# A nanobody against a bacterial sulfur carrier

The surface we are looking at combines a small, largely hydrophobic patch of beta strands, the edge of a helix and the protein's C-terminal tail. It belongs to our target, a bacterial molybdopterin synthase sulfur carrier subunit.

The target: MRVTVHLPGLLRADADGAAHVPVEVDDDARLRGVLDALTRRYPGLDRRIRDDRGVLRRYVNVFVGEDECRGIGGLDAPVPDGADVRLLPSVAGG

The starting nanobody: QVQLQESGGGLVQAGGSLRLSCTYSGQTDNIAAIGWFRQAPGKERETVATIYLGFGPTQYADAVKGRFTISRDNAKDTVYLEMNSLKPEDTAVYYCASVSEGPGGGLEHNWGQGTQVTVSS

Here is the predicted structure of the unmutated complex.
């Protein structure tokens, strides 16, 4: 399946300036698989998004459509075909 | 640096409505999101609602869904919290906060001074 990842401005330097990154993942992939595909293409993004244990950083919110991922399973969240995945900063994360 | 100023708090009877305002100023071009938070006496501060100033969904705490609406007016550099069907348990100091890109590419968080909302039964 194909998923579009939307990057906030502060992350675009680590993705060669891209605002939108299409990724191809397995049909049964979860959010972790989407982020793995993204960071395979742009390795500099990984440490901005996840710590060295692969855990999503507290100051990063990831939305699958309109749902923030932590409310729908975190990195195990289901991702529908054609979904928009948005990386956004957390207001509360400071 | 971003400065935030809340207004619109006050005393209201249960079932009533208030609209809070958060006016932001300073280095506002890099604000990614603004949120409303509240702290009741003896309780921890909790998230009420968040709005992203670019593309992104609004978010609400479960306790306020369907009753509160966050919105913005870009011409006035203001984010609103419309609070309807108010309950005594909504009584708290309400804070506005922002997150933006700070110097060096990190995140910068800023908080307002707070505005009291009191809902009487």
């Amino acid at each position: 399946m194909r998923v579009t990842v939307h990057l906030p401005g502060l992350l675009r330097a680590d993705a060669d300036g891209a605002a939108h990154v299409p990724v191809e993942v397995d049909d049964d992939a979860r959010l972790r698989g989407v982020l793995d595909a993204l960071t395979r293409r742009y390795p500099g993004l990984d440490r901005r998004i996840r710590d060295d244990r692969g855990v999503l950083r507290r100051y990063v919110n990831v939305f699958v459509g309109e749902d923030e991922c932590r409310g729908i399973g975190g990195l195990d969240a289901p991702v529908p075909d054609g979904a928009d995945v948005r990386l956004l900063p957390s207001v509360a994360g400071g | 640096q971003v400065q935030l100023q809340e207004s619109g708090g006050g005393l209201v009877q249960a079932g009533g409505s208030l609209r809070l305002s958060c006016t932001y100023s300073g280095q506002t071009d890099n604000i990614a999101a603004i949120g409303w938070f509240r702290q009741a006496p003896g309780k921890e501060r909790e998230t009420v609602a968040t709005i992203y100033l670019g593309f992104g969904p609004t978010q609400y705490a479960d306790a306020v869904k369907g009753r509160f609406t966050i919105s913005r007016d870009n011409a006035k550099d203001t984010v609103y919290l419309e609070m309807n069907s108010l309950k005594p348990e909504d009584t708290a100091v309400y804070y506005c906060a922002s997150v933006s890109e700070g110097p060096g590419g990190g995140l910068e968080h800023n908080w307002g001074q707070g505005t009291q909302v009191t809902v009487s039964s």

All structures are computed, and the effect of each substitution is inferred from them, not measured. Numbering is sequential along each chain, not by an antibody scheme. Substitutions are always in the nanobody, and each round is compared with the template, our best design so far.

## G56S and L107Q

In CDR2, G56 grazes the target's L88, while L107 in CDR3 rests on the target's Y59 and P89. Predicted affinity for this variant goes down. No reliable pose emerges. A polar amide may suit that surface poorly, but either substitution could be responsible.

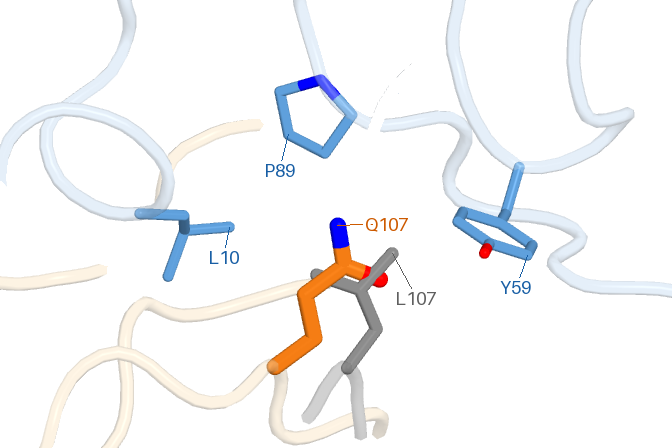
L107Q beside the target's L10, Y59 and P89, with the old side chain gray, the new one orange and target residues blue. Dashes in these pictures mark polar contacts in a single prediction; a bond that most other predictions lack is treated as absent in the text.

## G35L and Y52L

G35 in CDR1 brushes the target's V91. Y52 in CDR2 lies against the target's F63, L88 and P89, hydrogen bonding to N61 and the P89 backbone. Here, modelled binding falls sharply, and the pose becomes uncertain. Leucine cannot make tyrosine's side-chain hydrogen bonds, though crowding at 35 may also contribute.

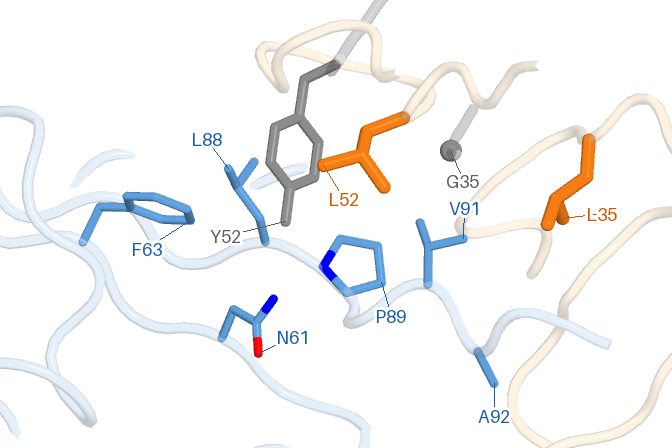
Y52L and G35L with the target's N61, F63, L88, P89 and V91.

## V99L and H109L

Both are in CDR3. V99 touches the target's P89 and V91, and H109 hydrogen bonds to the tail's backbone at S90, V91 and G94. The computed call is strongly unfavorable. The model cannot place the nanobody with confidence, perhaps because 99 is now too bulky or 109 has lost its polar groups.

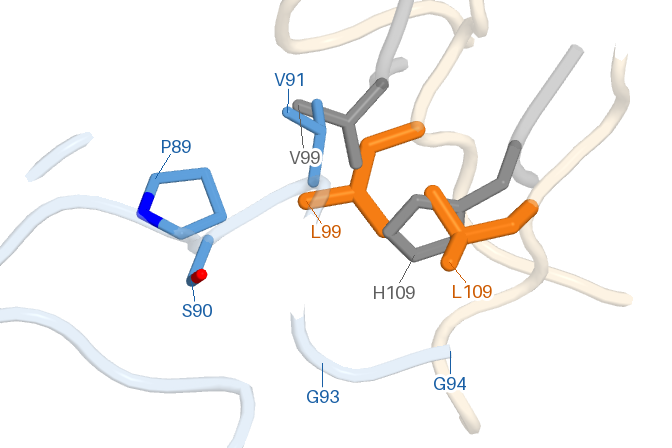
H109L and V99L along the target's P89 to G94.

## A33M and L107T

A33 in CDR1 just reaches the target's V91, and L107 contacts its Y59 and P89. Let's talk about this pair: it is predicted to hurt binding badly. There is no dependable pose to inspect. Methionine may not fit, or threonine may be too short and polar.

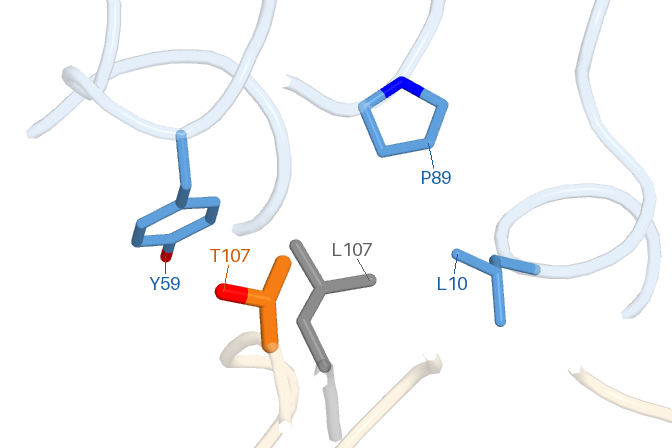
L107T near the target's L10, Y59 and P89.

## G35A and Y52I

G35 sits at the edge of the target's V91, while Y52 spans the strand patch. The prediction marks this pair as strongly affinity-reducing, with no settled pose. Alanine adds only a methyl group, so suspicion falls on the lost tyrosine, though neither change is isolated.

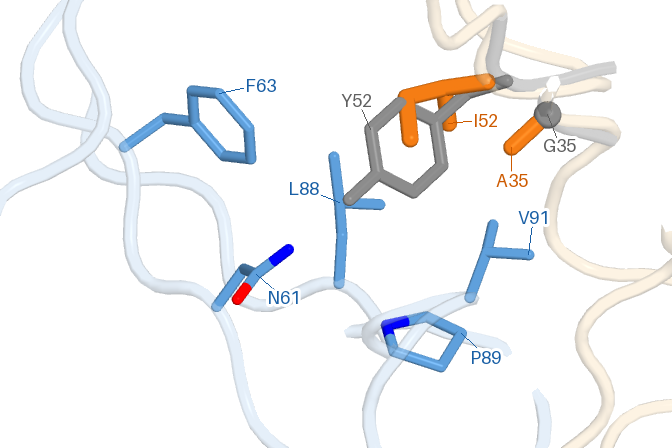
Y52I and G35A laid onto the template's pose, with the target's N61, F63, L88, P89 and V91.

## Y52Q and L107M

Both original residues touch the target's P89, and Y52 also bonds to its N61. The modelled verdict is highly detrimental, and the placement is unreliable. Glutamine can hydrogen bond but has no broad ring for packing, and methionine changes the shape at 107. Either could matter.

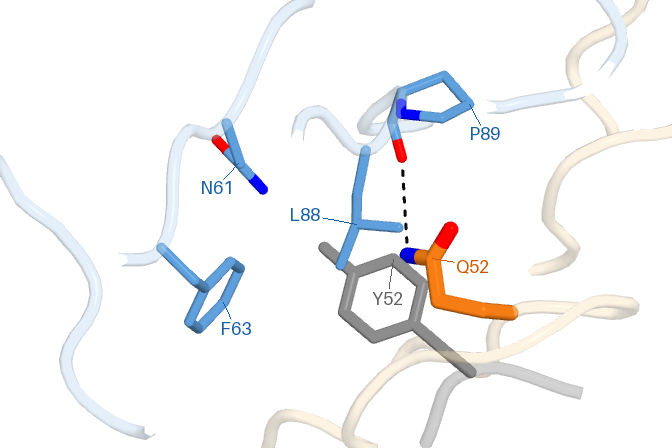
Y52Q with the target's N61, F63, L88 and P89.

## P57L and H109D

P57 in CDR2 contacts the target's F63 and E66, and H109 holds the tail at S90, V91 and G94. Predicted affinity goes up, and this becomes the template.

L57 keeps proline's partners, while D109 shifts to the target's A92, packing against it and hydrogen bonding to its backbone. Elsewhere, the nanobody's F55 gains L88, its W111 gains A92, and its Q59 trades F63 for E68. Its F37 lets go of A92, and its L107 leaves Y59. Leucine may cover F63 better, and aspartate is a good acceptor for backbone amides, but we cannot divide the credit.

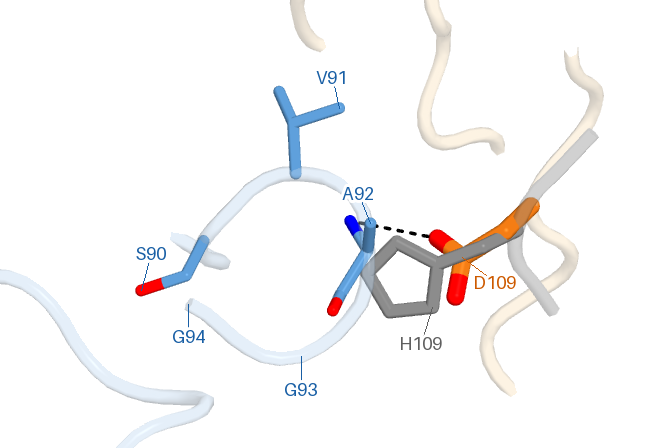
H109D beside the target's tail, S90 to G94.

## G35V and T50A

G35 and CDR2's T50 each make only glancing contact with the target's V91. Modelled binding goes down. Both new residues pack against V91, as does Y52, and the nanobody's Q59 bonds to the target's N61. But F37 loses V91, L107 loses L10, and D109 loses its bond to A92. Filling this space seems to displace more useful contacts.

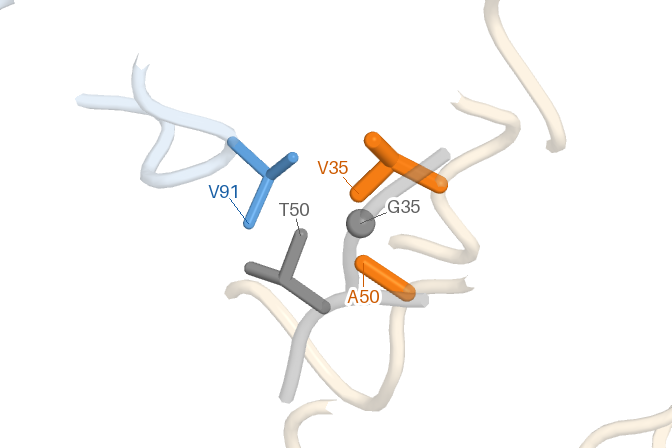
G35V and T50A around the target's V91.

## L107I

In this template, L107 bridges the target's L10 and P89. The computed call on its isomer is unfavorable. I107 keeps L10 but loses P89. The two side chains are similarly hydrophobic, so shape is the likely issue: isoleucine branches closer to the backbone.

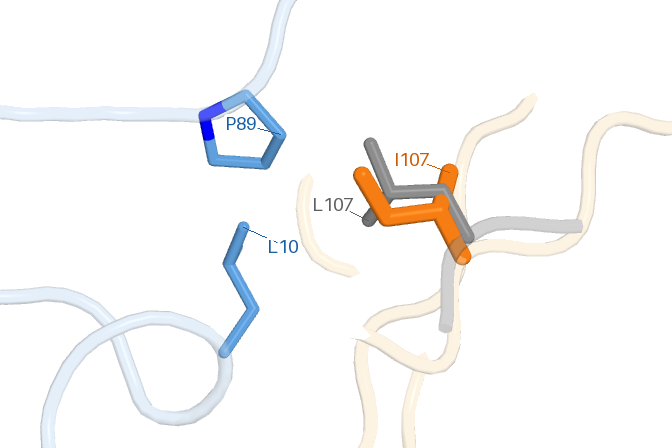
L107I with the target's L10 and P89.

## V99A

V99 nestles against the target's P89 and V91. Trimming it is expected to hurt binding severely, and no trustworthy pose remains. With just one substitution, we can reasonably infer that valine's two methyl groups supply important packing where the tail begins.

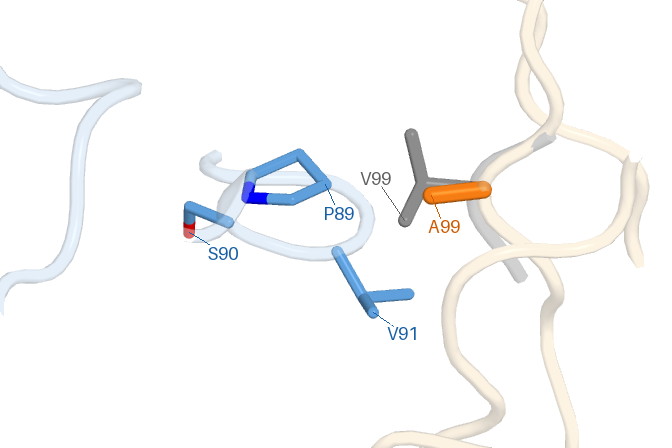
V99A beside the target's P89, S90 and V91.

## Y52G

Y52 still covers the target's F63, L88 and P89 and bonds to N61 and the P89 backbone. Removing its side chain is predicted to be strongly affinity-reducing. The pose is no longer well defined. This isolates position 52 and suggests that its ring and hydroxyl anchor the interface.

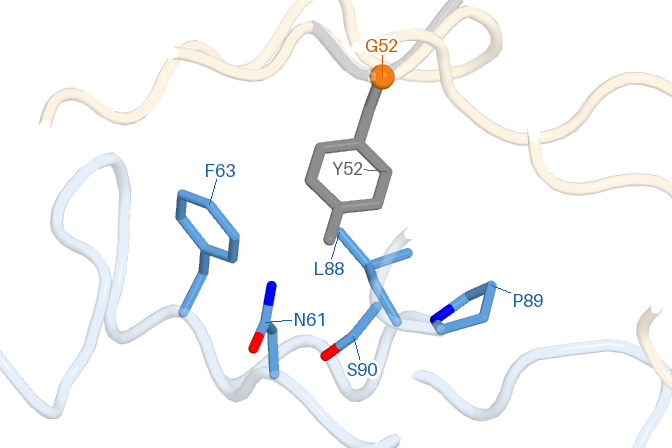
Y52G laid onto the template's pose, with the target's N61, F63, L88, P89 and S90.

## F55E

F55 in CDR2 leans on the target's R86 and L88. The modelled verdict is beneficial, and E55 joins the template. It keeps L88 and loses the R86 contact. A negative charge near arginine could help, but no salt bridge appears, so the contacts do not explain the gain.

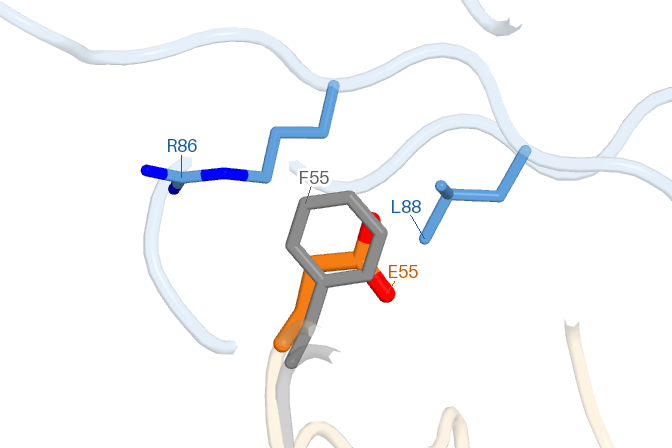
F55E with the target's R86 and L88.

## L57E

L57 sits against the target's F63 and E66. Predicted affinity for the glutamate variant drops steeply, leaving no credible pose. It probably both sacrifices hydrophobic packing on F63 and brings a negative charge close to the target's acidic E66 and E68.

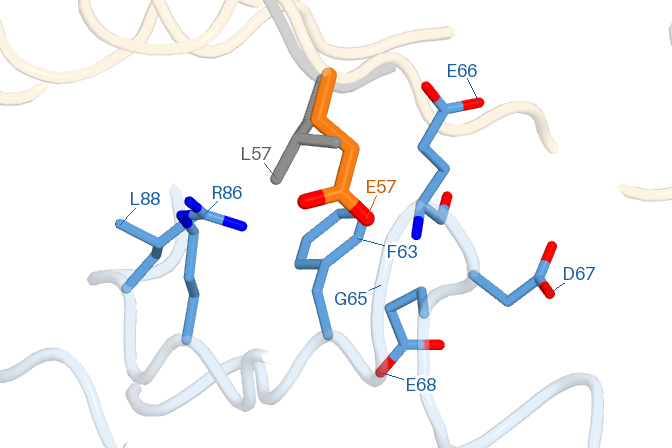
L57E laid onto the template's pose, with the target's F63, E66, E68 and neighbors.

## G54K and G106Y

Neither G54 in CDR2 nor G106 in CDR3 touches the target consistently. Modelled binding goes up, and we carry both substitutions forward. The new side chains make no lasting contact either. Replacing glycines may stiffen the loops, but that is conjecture, and either change could account for the gain.

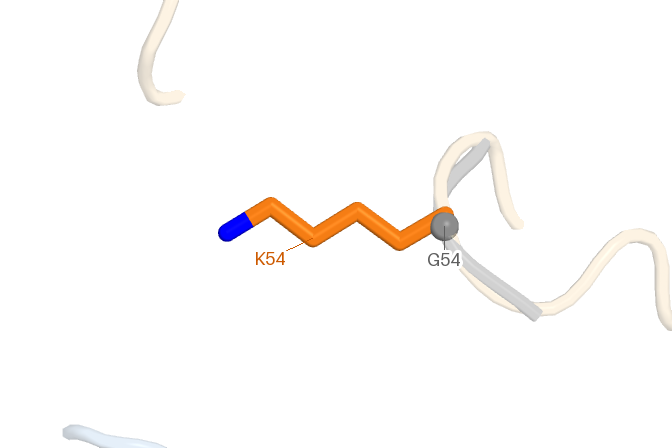
G54K, with no target residue close enough to be drawn.

## D29S and L107I

D29 in CDR1 has no stable partner on the target, while L107 touches its L10 and P89. The computed call is unfavorable. S29 remains out of contact, and I107 no longer holds either partner steadily. That fits the result for L107I alone.

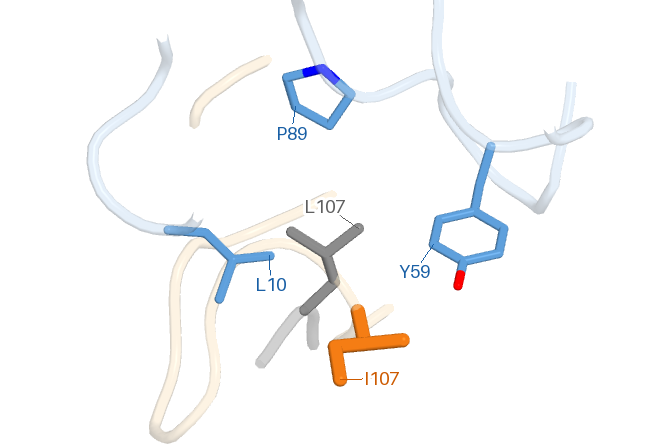
L107I near the target's L10, Y59 and P89.

## N30S and L107I

N30 in CDR1 also lacks steady contact, and L107 again starts on the target's L10 and P89. This pair is predicted to hurt binding greatly. I107 keeps only L10, and S30 finds no partner. The contacts do not explain why the drop is larger than with L107I alone.

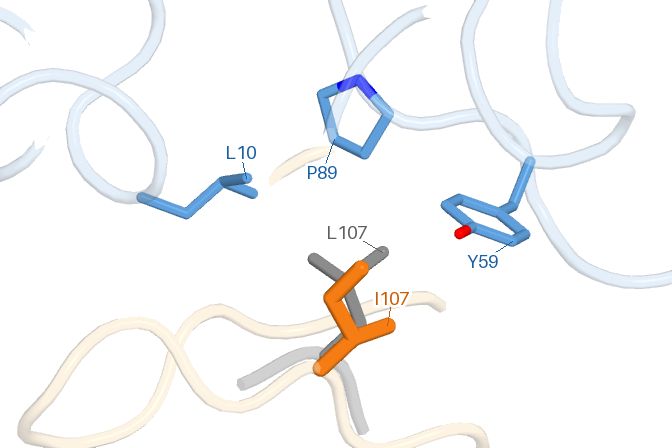
L107I with the target's L10, Y59 and P89.

## A33T and Y52E

A33 skims the target's V91, and Y52 occupies the strand patch. The prediction is strongly affinity-reducing, without a convincing pose. A charge in place of the ring likely suits this hydrophobic surface poorly, although A33T may share the blame.

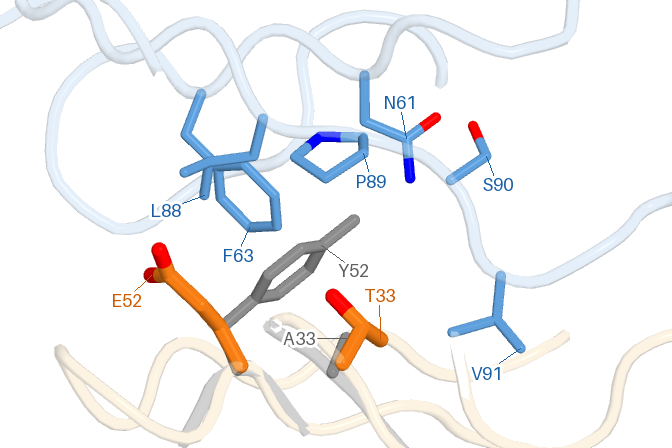
Y52E and A33T laid onto the template's pose, with the target's N61, F63 and L88 to V91.

## The resulting complex

The best design carries G54K, F55E, P57L, G106Y and H109D. Its interface is modelled with confidence, and its predicted binding is far better than at the start.

Its sequence: QVQLQESGGGLVQAGGSLRLSCTYSGQTDNIAAIGWFRQAPGKERETVATIYLKEGLTQYADAVKGRFTISRDNAKDTVYLEMNSLKPEDTAVYYCASVSEGPGGYLEDNWGQGTQVTVSS

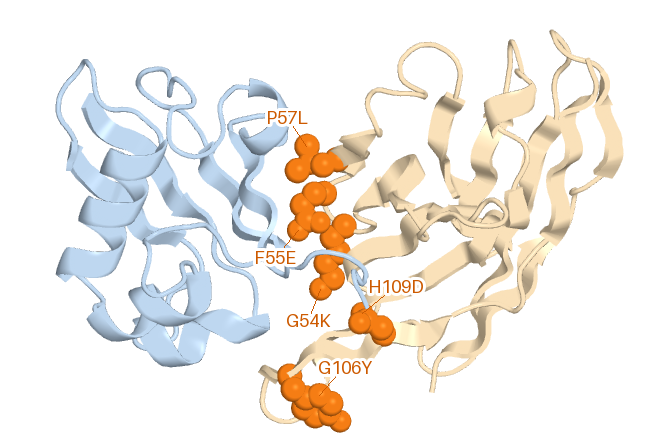
The final complex, with the target pale blue, the nanobody pale orange and changed side chains as orange spheres.

## What this target wants

The predictions favor a tightly fitted cluster around the target's P89. Tyrosine at nanobody position 52 covers F63, L88 and P89 while hydrogen bonding to N61 and the P89 backbone. Valine at 99 fits against P89 and V91, and leucine at 107 bridges L10 and P89. Every variant that alters one of these three fares worse.

Around that core, they favor a nonpolar residue at 57 against F63, and glutamate over phenylalanine at 55. The nanobody's F37, D109 and W111 meet the tail at A92, its Q59 bonds to N61, and its E101 bonds to the L10 backbone. Aspartate at 109, lysine at 54 and tyrosine at 106 have support only as members of pairs.

The predictions argue against losing the tyrosine at 52, shrinking 99, using isoleucine at 107 or placing an acid at 57. Extra bulk at 33 or 35, near the target's V91, also looks unpromising, though it is never tested alone.